Lecture notes: one binding site on a flavin oxidoreductase, mutation by mutation

The target is an NAD(P)H-dependent flavin oxidoreductase from Bacillales; the sequence shown may be one domain of it. The binder is a small protein of 79 residues. Structures and outcomes alike were computed, not measured, so every effect below is a plausible prediction still awaiting an experiment.

Target: MSDYKISTLSLVPQVTSLVKIPVIAAGGIIDGRGAKAAFSMGAEGVYMGTRFIATKENPASIETKNAIINVKSEEFIEFKSGTGHLRTIPTEAGKKALELINQGKPKEAYKYYGEGFKIGMLDGDLVNGTVSVSESAGGIKQILTCQEVVEEIVRSIG
Starting binder: MKEYKSFDEARDATIEEALKLAEERRKAGKDFLVFVFEGKVKSEKGYGPSPFALILKRVFPPEDLVRIIRSIFEELRNV

This is the structural model for those sequences.
């Protein structure tokens, strides 16, 4: 029997109405306001991954971190990959991959998003590798330390 | 930043650290547990997702905390 449930933030009120076990909210939470909202909806925990890509400690390249803090939510581009949807920042690589997908050349596009995590995210070559992060990344405006992120959240939730 | 050779190694270390932190919080009479995983994990595609934070409104029993962390690492393995 599961002793907890991980739920997307938008579903937390519905899930907490249906189950007695603790609910942990995930997805779309980038600061103390999101965490506080999740707790107000009945979650007993919050899991945060995306916000921590734009931290000083994260192994992602500085180019990737700067791309994240500069992107606006409406600028994300989306296309189908072989296994699902890919949502990416509109770097040169992202635009090239989209163009190739639209031309019916998925094998050529795969070079940008298939290896994009290492090339773009880690090495910082945003011409040849995509940056794929959740759409909530559009709200991240500052590269902080992990401690700074946690301290703001703790202050917000009291 | 500590580097781990596998998700299992990182998971086990994370559980140990979280359980120690939970015990310290419980002895101090505190409600929140805030845990941040600041390691990186080598995989076939390079390094897996990290860091992450887990913020709990109360100090969960050890058994539940272990299960939560195991589930997180299973999802990270599949990203």
């Amino acid at each position: 029997m599961s002793d907890y449930k991980i739920s997307t933030l938008s579903l937390v009120p519905q899930v907490t109405s249906l189950v007695k076990i603790p609910v942990i909210a995930a997805g779309g939470i980038i600061d103390g306001r999101g965490a506080k909202a999740a707790f107000s909806m009945g979650a007993e925990g919050v899991y945060m991954g995306t916000r921590f890509i734009a931290t000083k400690e994260n192994p992602a390249s500085i180019e990737t971190k700067n791309a994240i803090i500069n992107v606006k939510s409406e600028e994300f581009i989306e296309f189908k990959s072989g296994t699902g949807h890919l949502r990416t920042i509109p770097t040169e690589a992202g635009k090239k991959a989209l163009e190739l997908i639209n031309q019916g050349k998925p094998k050529e596009a795969y070079k940008y998003y298939g290896e994009g995590f290492k090339i773009g995210m880690l090495d910082g070559d945003l011409v040849n590798g995509t940056v794929s992060v959740s759409e909530s990344a559009g709200g991240i405006k500052q590269i902080l330390t992990c401690q700074e992120v946690v301290e703001e959240i703790v202050r917000s939730i009291g | 930043m500590k580097e781990y050779k596998s998700f299992d190694e990182a998971r086990d270390a994370t559980i140990e650290e979280a359980l120690k932190l939970a015990e310290e919080r419980r002895k101090a009479g505190k409600d929140f547990l805030v845990f941040v995983f600041e390691g990186k994990v080598k995989s076939e595609k390079g390094y897996g997702p990290s860091p992450f934070a887990l913020i709990l409104k109360r100090v969960f029993p050890p058994e539940d905390l272990v299960r939560i962390i195991r589930s997180i690492f299973e999802e990270l393995r599949n990203v």

The site poses a mixed chemical problem. Much of it is greasy: Ile24, Phe39, Val46, Phe52, Cys146, Val150, Ile153, Val154 and Ile157. It also carries acids, Asp3, Glu44 and Glu57, and a strand whose backbone can pair with a partner. A binder must cover the grease, answer the charges and keep its own strand in register. The starting binder lays strand 2 along the target, with backbone hydrogen bonds to Val46 and Met48, and places helix 2 near Asp3 and Tyr4.

Each mutant was built on the best design so far, called the parent, and replaced it only if its predicted affinity was higher. Both chains have residues numbered 47 and 52, so watch which chain is meant.

1. The first mutant carried F60L, in a loop, and R67N, in helix 2. Phe60 had packed against target Pro22 and Glu44, while Arg67 had formed a salt bridge with target Asp3 and contacted Tyr4. Predicted affinity was much lower, and the parent stayed. The model did not settle on a trustworthy placement, so there are no new contacts to read. Asparagine has no charge to offer Asp3, which may have contributed, but the two mutations cannot be separated.

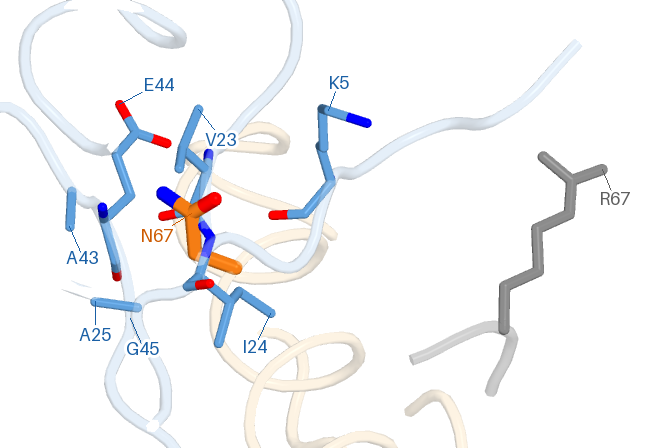
Close-up of R67N laid onto the earlier design's pose, with the old side chain in gray, the new one in orange and target residues including Ile24, Glu44 and Gly45 in blue. In every panel, a dashed line is a polar contact in that particular model; only those that persist from model to model count as bonds in the text.

2. The next mutation was L56Y, in strand 2. Leu56 had only light contact with target Ile24, Glu44 and Gly45. The change was predicted to weaken binding, and the parent was kept. Tyr56 did pack against Ile24, and neighboring Ile55 gained contact with Val46, so the loss is not visible in the contacts. Perhaps the larger side chain fits poorly here.

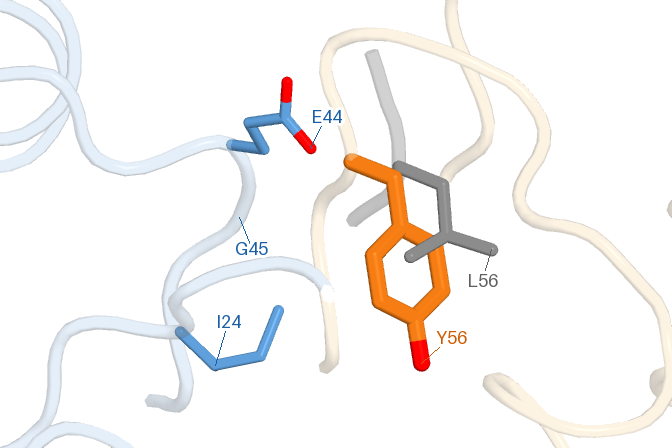
Close-up of L56Y with target residues Ile24, Glu44 and Gly45.

3. K40H changed a loop residue whose side chain had rested on target Pro59. Predicted affinity was essentially unchanged, and the parent remained. His40 also rested on Pro59, while the binder's Val34 lost its contact with Val150. One likely reason for the small effect is that Pro59 has no charge for lysine to pair with.

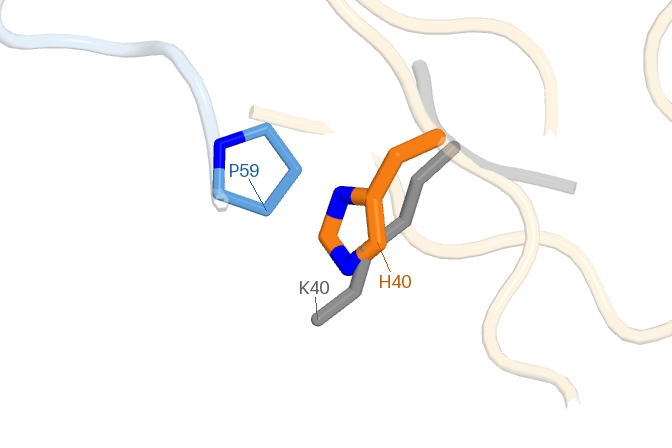
Close-up of K40H with target residue Pro59.

4. F32Y, in a loop, altered a side chain that had packed against target Ile157. Binding was predicted to be about as strong as before, so the parent stayed. Tyr32 kept the contact with Ile157, and Ile55 added one with Val46. The aromatic ring was retained, which probably explains why so little changed.

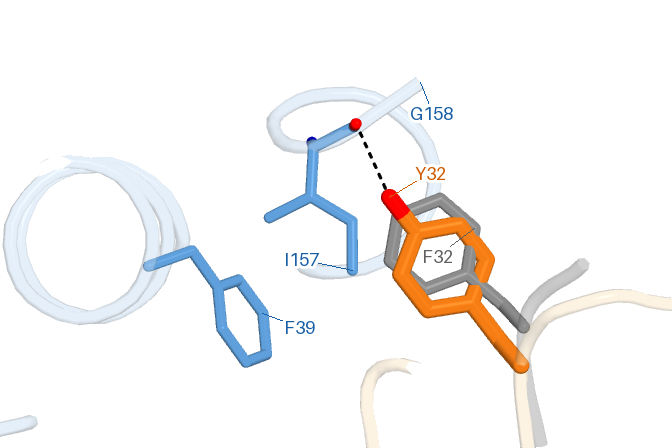
Close-up of F32Y with target residues Phe39, Ile157 and Gly158.

5. F52M fell in strand 2, where the binder's Phe52 had packed against the target's Tyr47. Predicted affinity was lower, and the parent held its place. The mutant had no reliably modelled pose, so its contacts are unknown. Methionine is greasy but not aromatic, and losing the ring beside Tyr47 may have been costly.

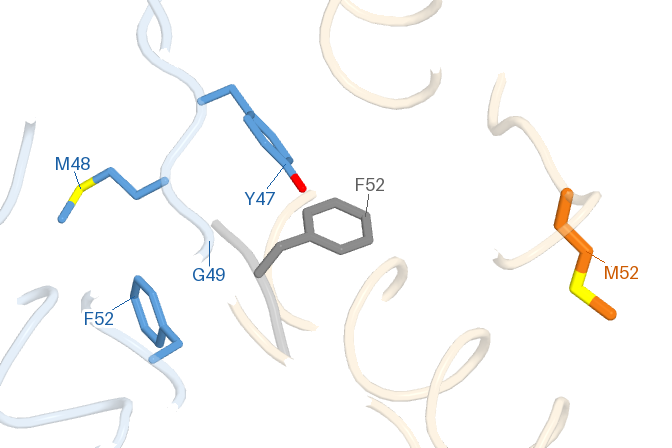
Close-up of F52M laid onto the earlier design's pose, with target residues Tyr47, Met48, Gly49 and Phe52.

6. Two mutations in strand 1 came together: V34P and E38K. Val34 had packed against target Val150. Glu38 had touched Cys146 but sat near Glu57, an acid beside an acid. The pair was predicted to strengthen binding, and this mutant became the parent. Pro34 now packed against Val154, and Lys38 formed a salt bridge with Glu57 while keeping Cys146. Replacing repulsion with attraction is a natural explanation, though the share owed to V34P is unknown.

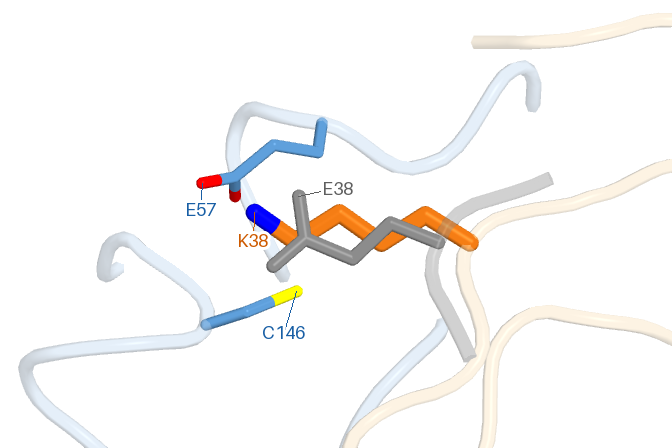
Close-up of E38K with target residues Glu57 and Cys146.

7. K40L returned to the loop position beside target Pro59, where the parent still had lysine. Predicted affinity barely moved, and the parent stayed. Leu40 kept the contact with Pro59, and Phe60 regained one with Glu44. With histidine also tolerated, the position seems to have little preference among these side chains.

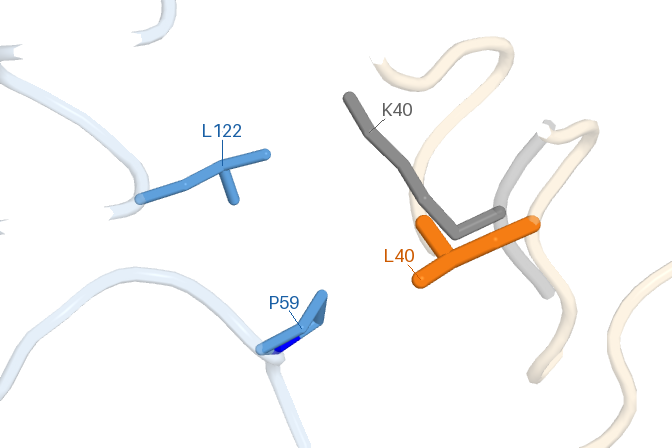
Close-up of K40L with target residues Pro59 and Leu122.

8. Four mutations arrived at once: A22Q in helix 1, F32Y and S50E in loops, and I55P in strand 2. Ala22 and Ser50 had no steady contact with the target. Phe32 had packed against Ile157, and Ile55 had packed against Val46 and Ile153 while its backbone paired with Val46. Predicted affinity was much lower, so the parent was retained. No dependable pose emerged. Proline cannot donate a backbone hydrogen bond, which makes I55P a suspect, but no more than that in a group of four.

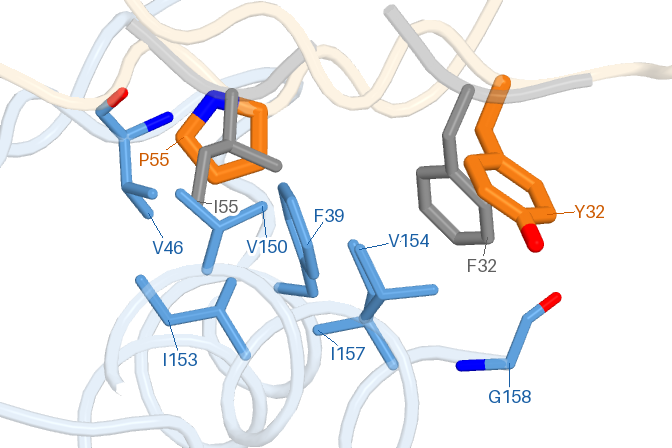
Close-up of I55P and F32Y with target residues including Val46, Ile153 and Ile157.

9. P51D, in strand 2, was paired with R67E, in helix 2. Pro51 had packed against target Phe52 and Asn58; Arg67 had its salt bridge with Asp3 and a contact with Tyr4. The combination was predicted to weaken binding, and the parent stayed. Asp51 kept Asn58 but not Phe52, and Glu67 kept Tyr4 but could not pair with Asp3. Two added acids suit this acidic site poorly, it seems, though their separate costs are unknown.

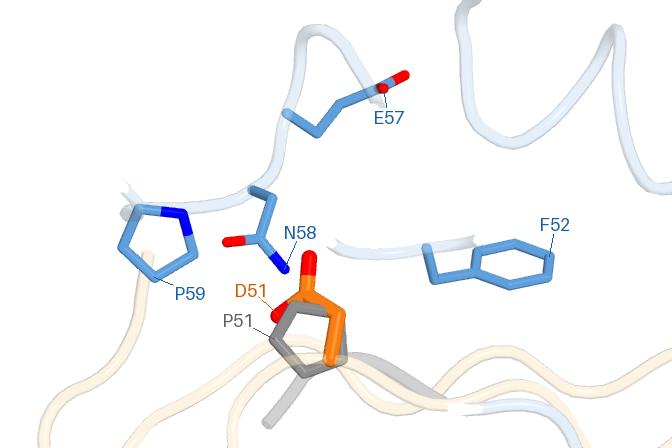
Close-up of P51D with target residues Phe52, Glu57, Asn58 and Pro59.

10. This mutant combined E44Y and Y47K, both in loops, with P51A in strand 2 and I72V in helix 2. The binder's Glu44 had touched nothing steadily, its Tyr47 had packed against target Phe117, Pro51 against Phe52 and Asn58, and Ile72 against the target's Tyr47. Predicted affinity was about level with the parent, which remained. Lys47 and Ala51 made only light contacts, Val72 kept Tyr47, and Ser50 gained contacts with Asn58 and Pro59. Gains and losses may have canceled, so the result does not show that each change is harmless.

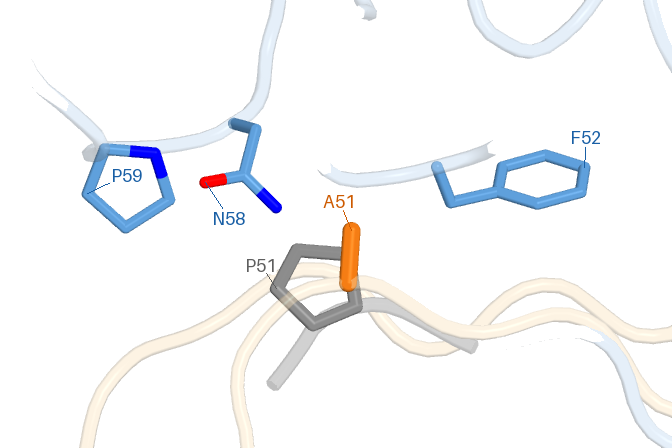
Close-up of P51A with target residues Phe52, Asn58 and Pro59.

11. L56D put an acid at the strand 2 position where Leu56 had lightly touched target Ile24, Glu44 and Gly45. Predicted affinity was lower, and the parent was not replaced. Asp56 lay lightly against Phe39, Glu44 and Gly45, while Ile55 lost Val46 and Lys57 lost its packing on Glu44. A negative charge near Glu44 is a likely part of the cost.

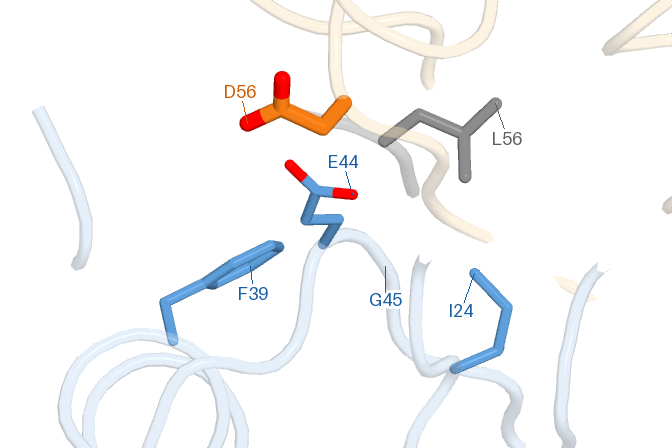
Close-up of L56D with target residues Ile24, Phe39, Glu44 and Gly45.

12. S43T and K45H both sat in a loop. Ser43 had no steady contact, and Lys45 only brushed target Phe117. Predicted affinity was practically the same, and the parent stayed. Neither new side chain made a steady contact, which fits a region that contributes little.

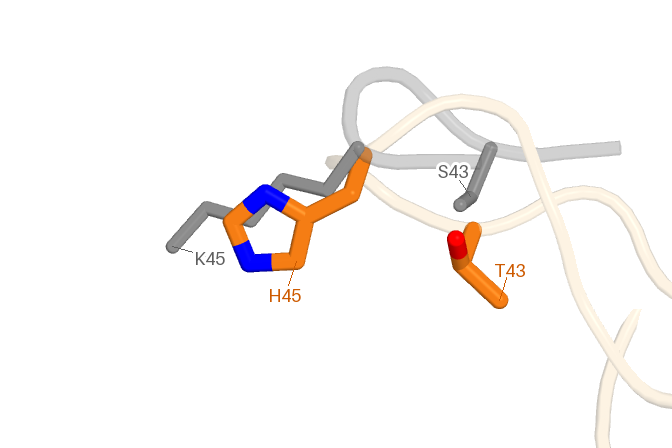
Close-up of K45H and S43T, with no target residue close enough to be drawn.

13. Four mutations were joined: P34L in strand 1, G46I in a loop, F52M in strand 2 and L76M in helix 2. Pro34 had packed against target Val154 and Phe52 against Tyr47, while Gly46 and Leu76 had only grazed Lys118 and Tyr47. The group was predicted to weaken binding greatly, leaving the parent in place. With no trustworthy pose, the contacts cannot assign blame. F52M had also lowered predicted affinity on its own, so it may have contributed.

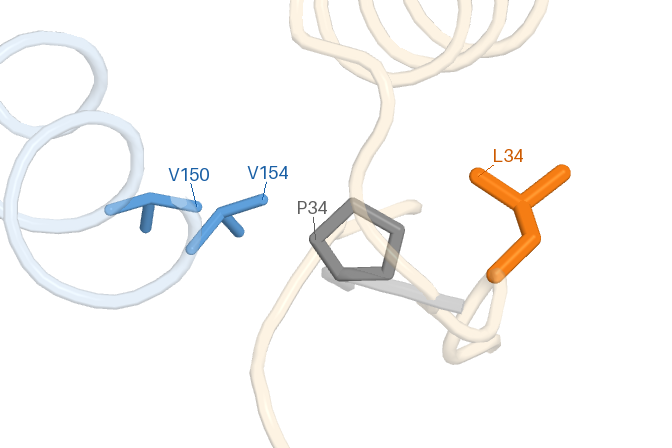
Close-up of P34L laid onto the earlier design's pose, with target residues Val150 and Val154.

14. T14A was a single change in helix 1, at a residue with no steady target contact. Predicted affinity was higher, and this mutant became the parent. Ala14 did not touch the target either. Elsewhere, the backbone of Ser50 gained a hydrogen bond to Asn58, and Asp64 came close to Asp3, an unfavorable pairing of like charges. The contacts do not clearly explain the gain; alanine favors helices, so a steadier binder is one possibility.

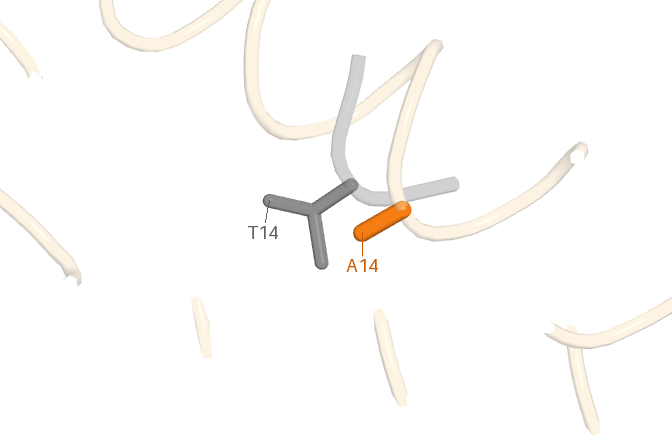
Close-up of T14A, with no target residue close enough to be drawn.

15. K57D and R58Q, in a loop, came with R67H and L76F, in helix 2. Lys57 had packed against target Phe39 and Glu44, Arg58 had a salt bridge with Glu44, Arg67 had one with Asp3, and Leu76 lightly touched Tyr47. Predicted affinity was much lower, and the parent stayed. Asp57 kept its backbone pairing but set an acid near Glu44; Gln58 barely touched Glu44, His67 lost the salt bridge, and Phe76 packed on Tyr47. Lost charge pairing is the likely theme, with the blame shared.

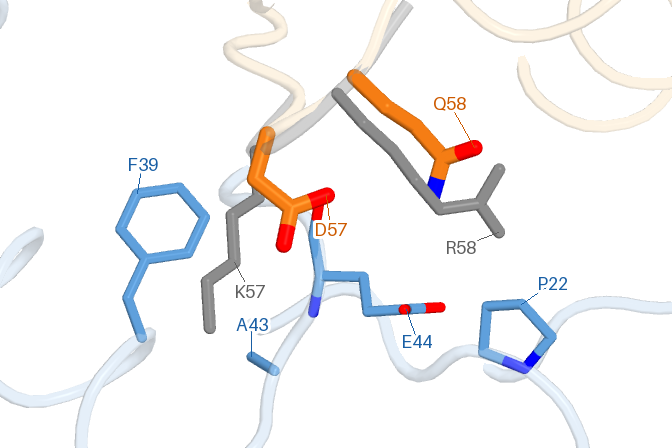
Close-up of K57D and R58Q with target residues Pro22, Phe39, Ala43 and Glu44.

16. Y47F, in a loop, was joined by L54Y, in strand 2. The binder's Tyr47 had packed against target Pro59 and Leu122, and Leu54 had lightly touched Ile24 and Val46. The pair was predicted to weaken binding severely, so the parent was kept. Phe47 packed against Phe117 and Leu122, Tyr54 made only light contacts, and Pro51 lost Phe52. These modest shifts do not account for so large a drop.

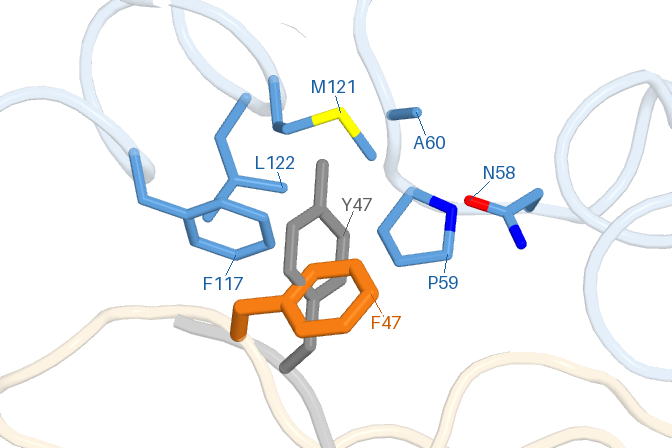
Close-up of Y47F with target residues including Pro59, Phe117 and Leu122.

17. Four mutations came together: F32M in a loop, P51I in strand 2, D64V in helix 2 and V79Q in the tail. In this parent Phe32 had no steady contact, nor did Val79. Pro51 had packed against target Phe52, Asn58 and Cys146, and Asp64 lay near Asp3. Predicted affinity was higher, and the mutant became the parent. Met32 packed against Val154 and Ile157, Ile51 added Glu57 to its contacts, and Val64 packed on Asp3; Gln79 touched nothing steadily. More greasy contact and one fewer acid beside Asp3 may both have helped, but the credit belongs to the group.

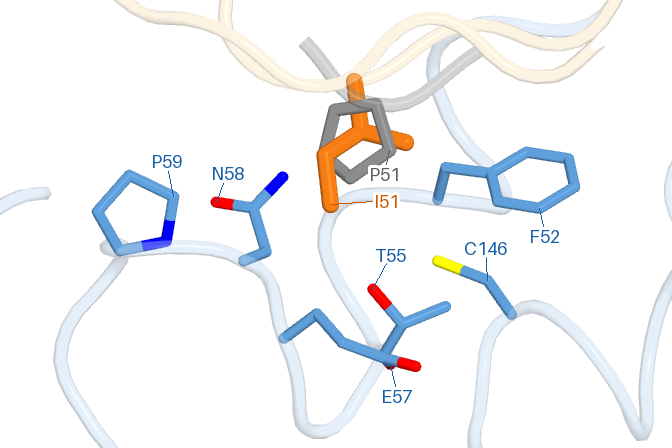
Close-up of P51I with target residues including Phe52, Glu57, Asn58 and Cys146.

18. A53R and I55L, in strand 2, were combined with V64L and I68V, in helix 2. Ala53 had packed against target Phe52 and Ile55 against Val46 and Ile153, each also pairing through its backbone. Val64 had touched Asp3, and Ile68 had touched Tyr4 and Ile24. Predicted affinity was much lower, and the parent remained. Both backbone pairings survived, and Arg53 even gained contacts, but Leu55 exchanged Val46 and Ile153 packing for Phe39, and Met32 lost Val154. The contacts do not explain the size of the loss.

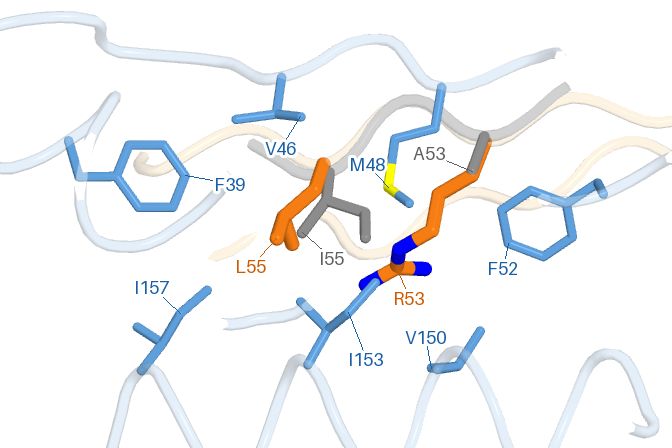
Close-up of A53R and I55L with target residues including Phe39, Met48, Phe52 and Ile153.

19. A53R appeared again, now with I72Q in helix 2. Ala53 had its backbone pairing with target Met48 and its contact with Phe52; Ile72 had packed against the target's Tyr47. The two were predicted to weaken binding, and the parent stayed. Arg53's side chain bonded to the backbone of Met48 and Gly49, but the strand pairing there was gone, as was Arg67's salt bridge with Asp3. Gln72 moved to Ile24. Losing those two interactions may outweigh what arginine gained.

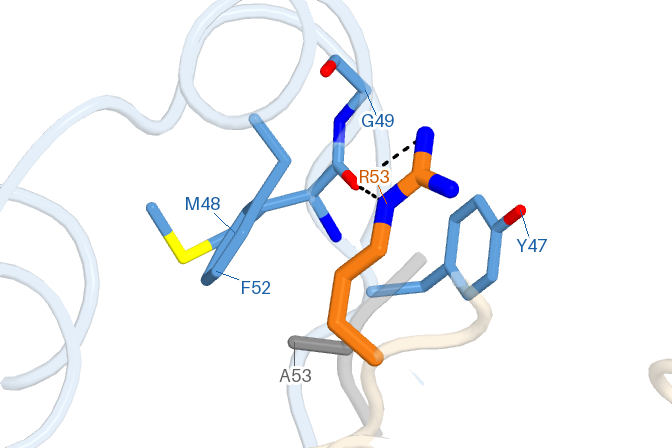
Close-up of A53R with target residues Tyr47, Met48, Gly49 and Phe52.

The best design overall was the mutant from paragraph 17, with a predicted affinity much higher than the starting binder's. It differs from the start by T14A, F32M, V34P, E38K, P51I, D64V and V79Q.

Final binder: MKEYKSFDEARDAAIEEALKLAEERRKAGKDMLPFVFKGKVKSEKGYGPSIFALILKRVFPPEVLVRIIRSIFEELRNQ

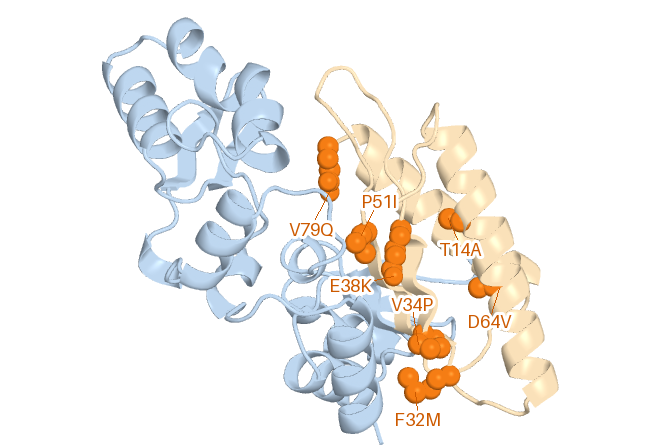
The whole final complex, with the target in pale blue, the binder in pale orange and the side chains that differ from the start as orange spheres.

What does this target want from a binder? The predictions favor a greasy strand 2 with its backbone pairing intact. Position 52 favors phenylalanine over methionine against target Tyr47, and position 56 favors leucine over tyrosine or aspartate. Isoleucine at 55 and alanine at 53 look worth keeping, though their replacements were tried only in groups. At 51, isoleucine belonged to a successful group and aspartate to a weaker one. Position 32 accepts greasy side chains facing Val154 and Ile157.

Charge should answer charge. The predictions favor lysine at 38 facing Glu57, arginine at 58 facing Glu44 and arginine at 67 facing Asp3; every replacement of Arg67 came in a mutant with lower predicted affinity, always with other changes. Added acids near these target acids are best avoided, and valine at 64 appears preferable to aspartate beside Asp3. Position 40 is permissive, so it offers room for other needs. Finally, T14A is a reminder that a residue away from the interface can still matter to the prediction.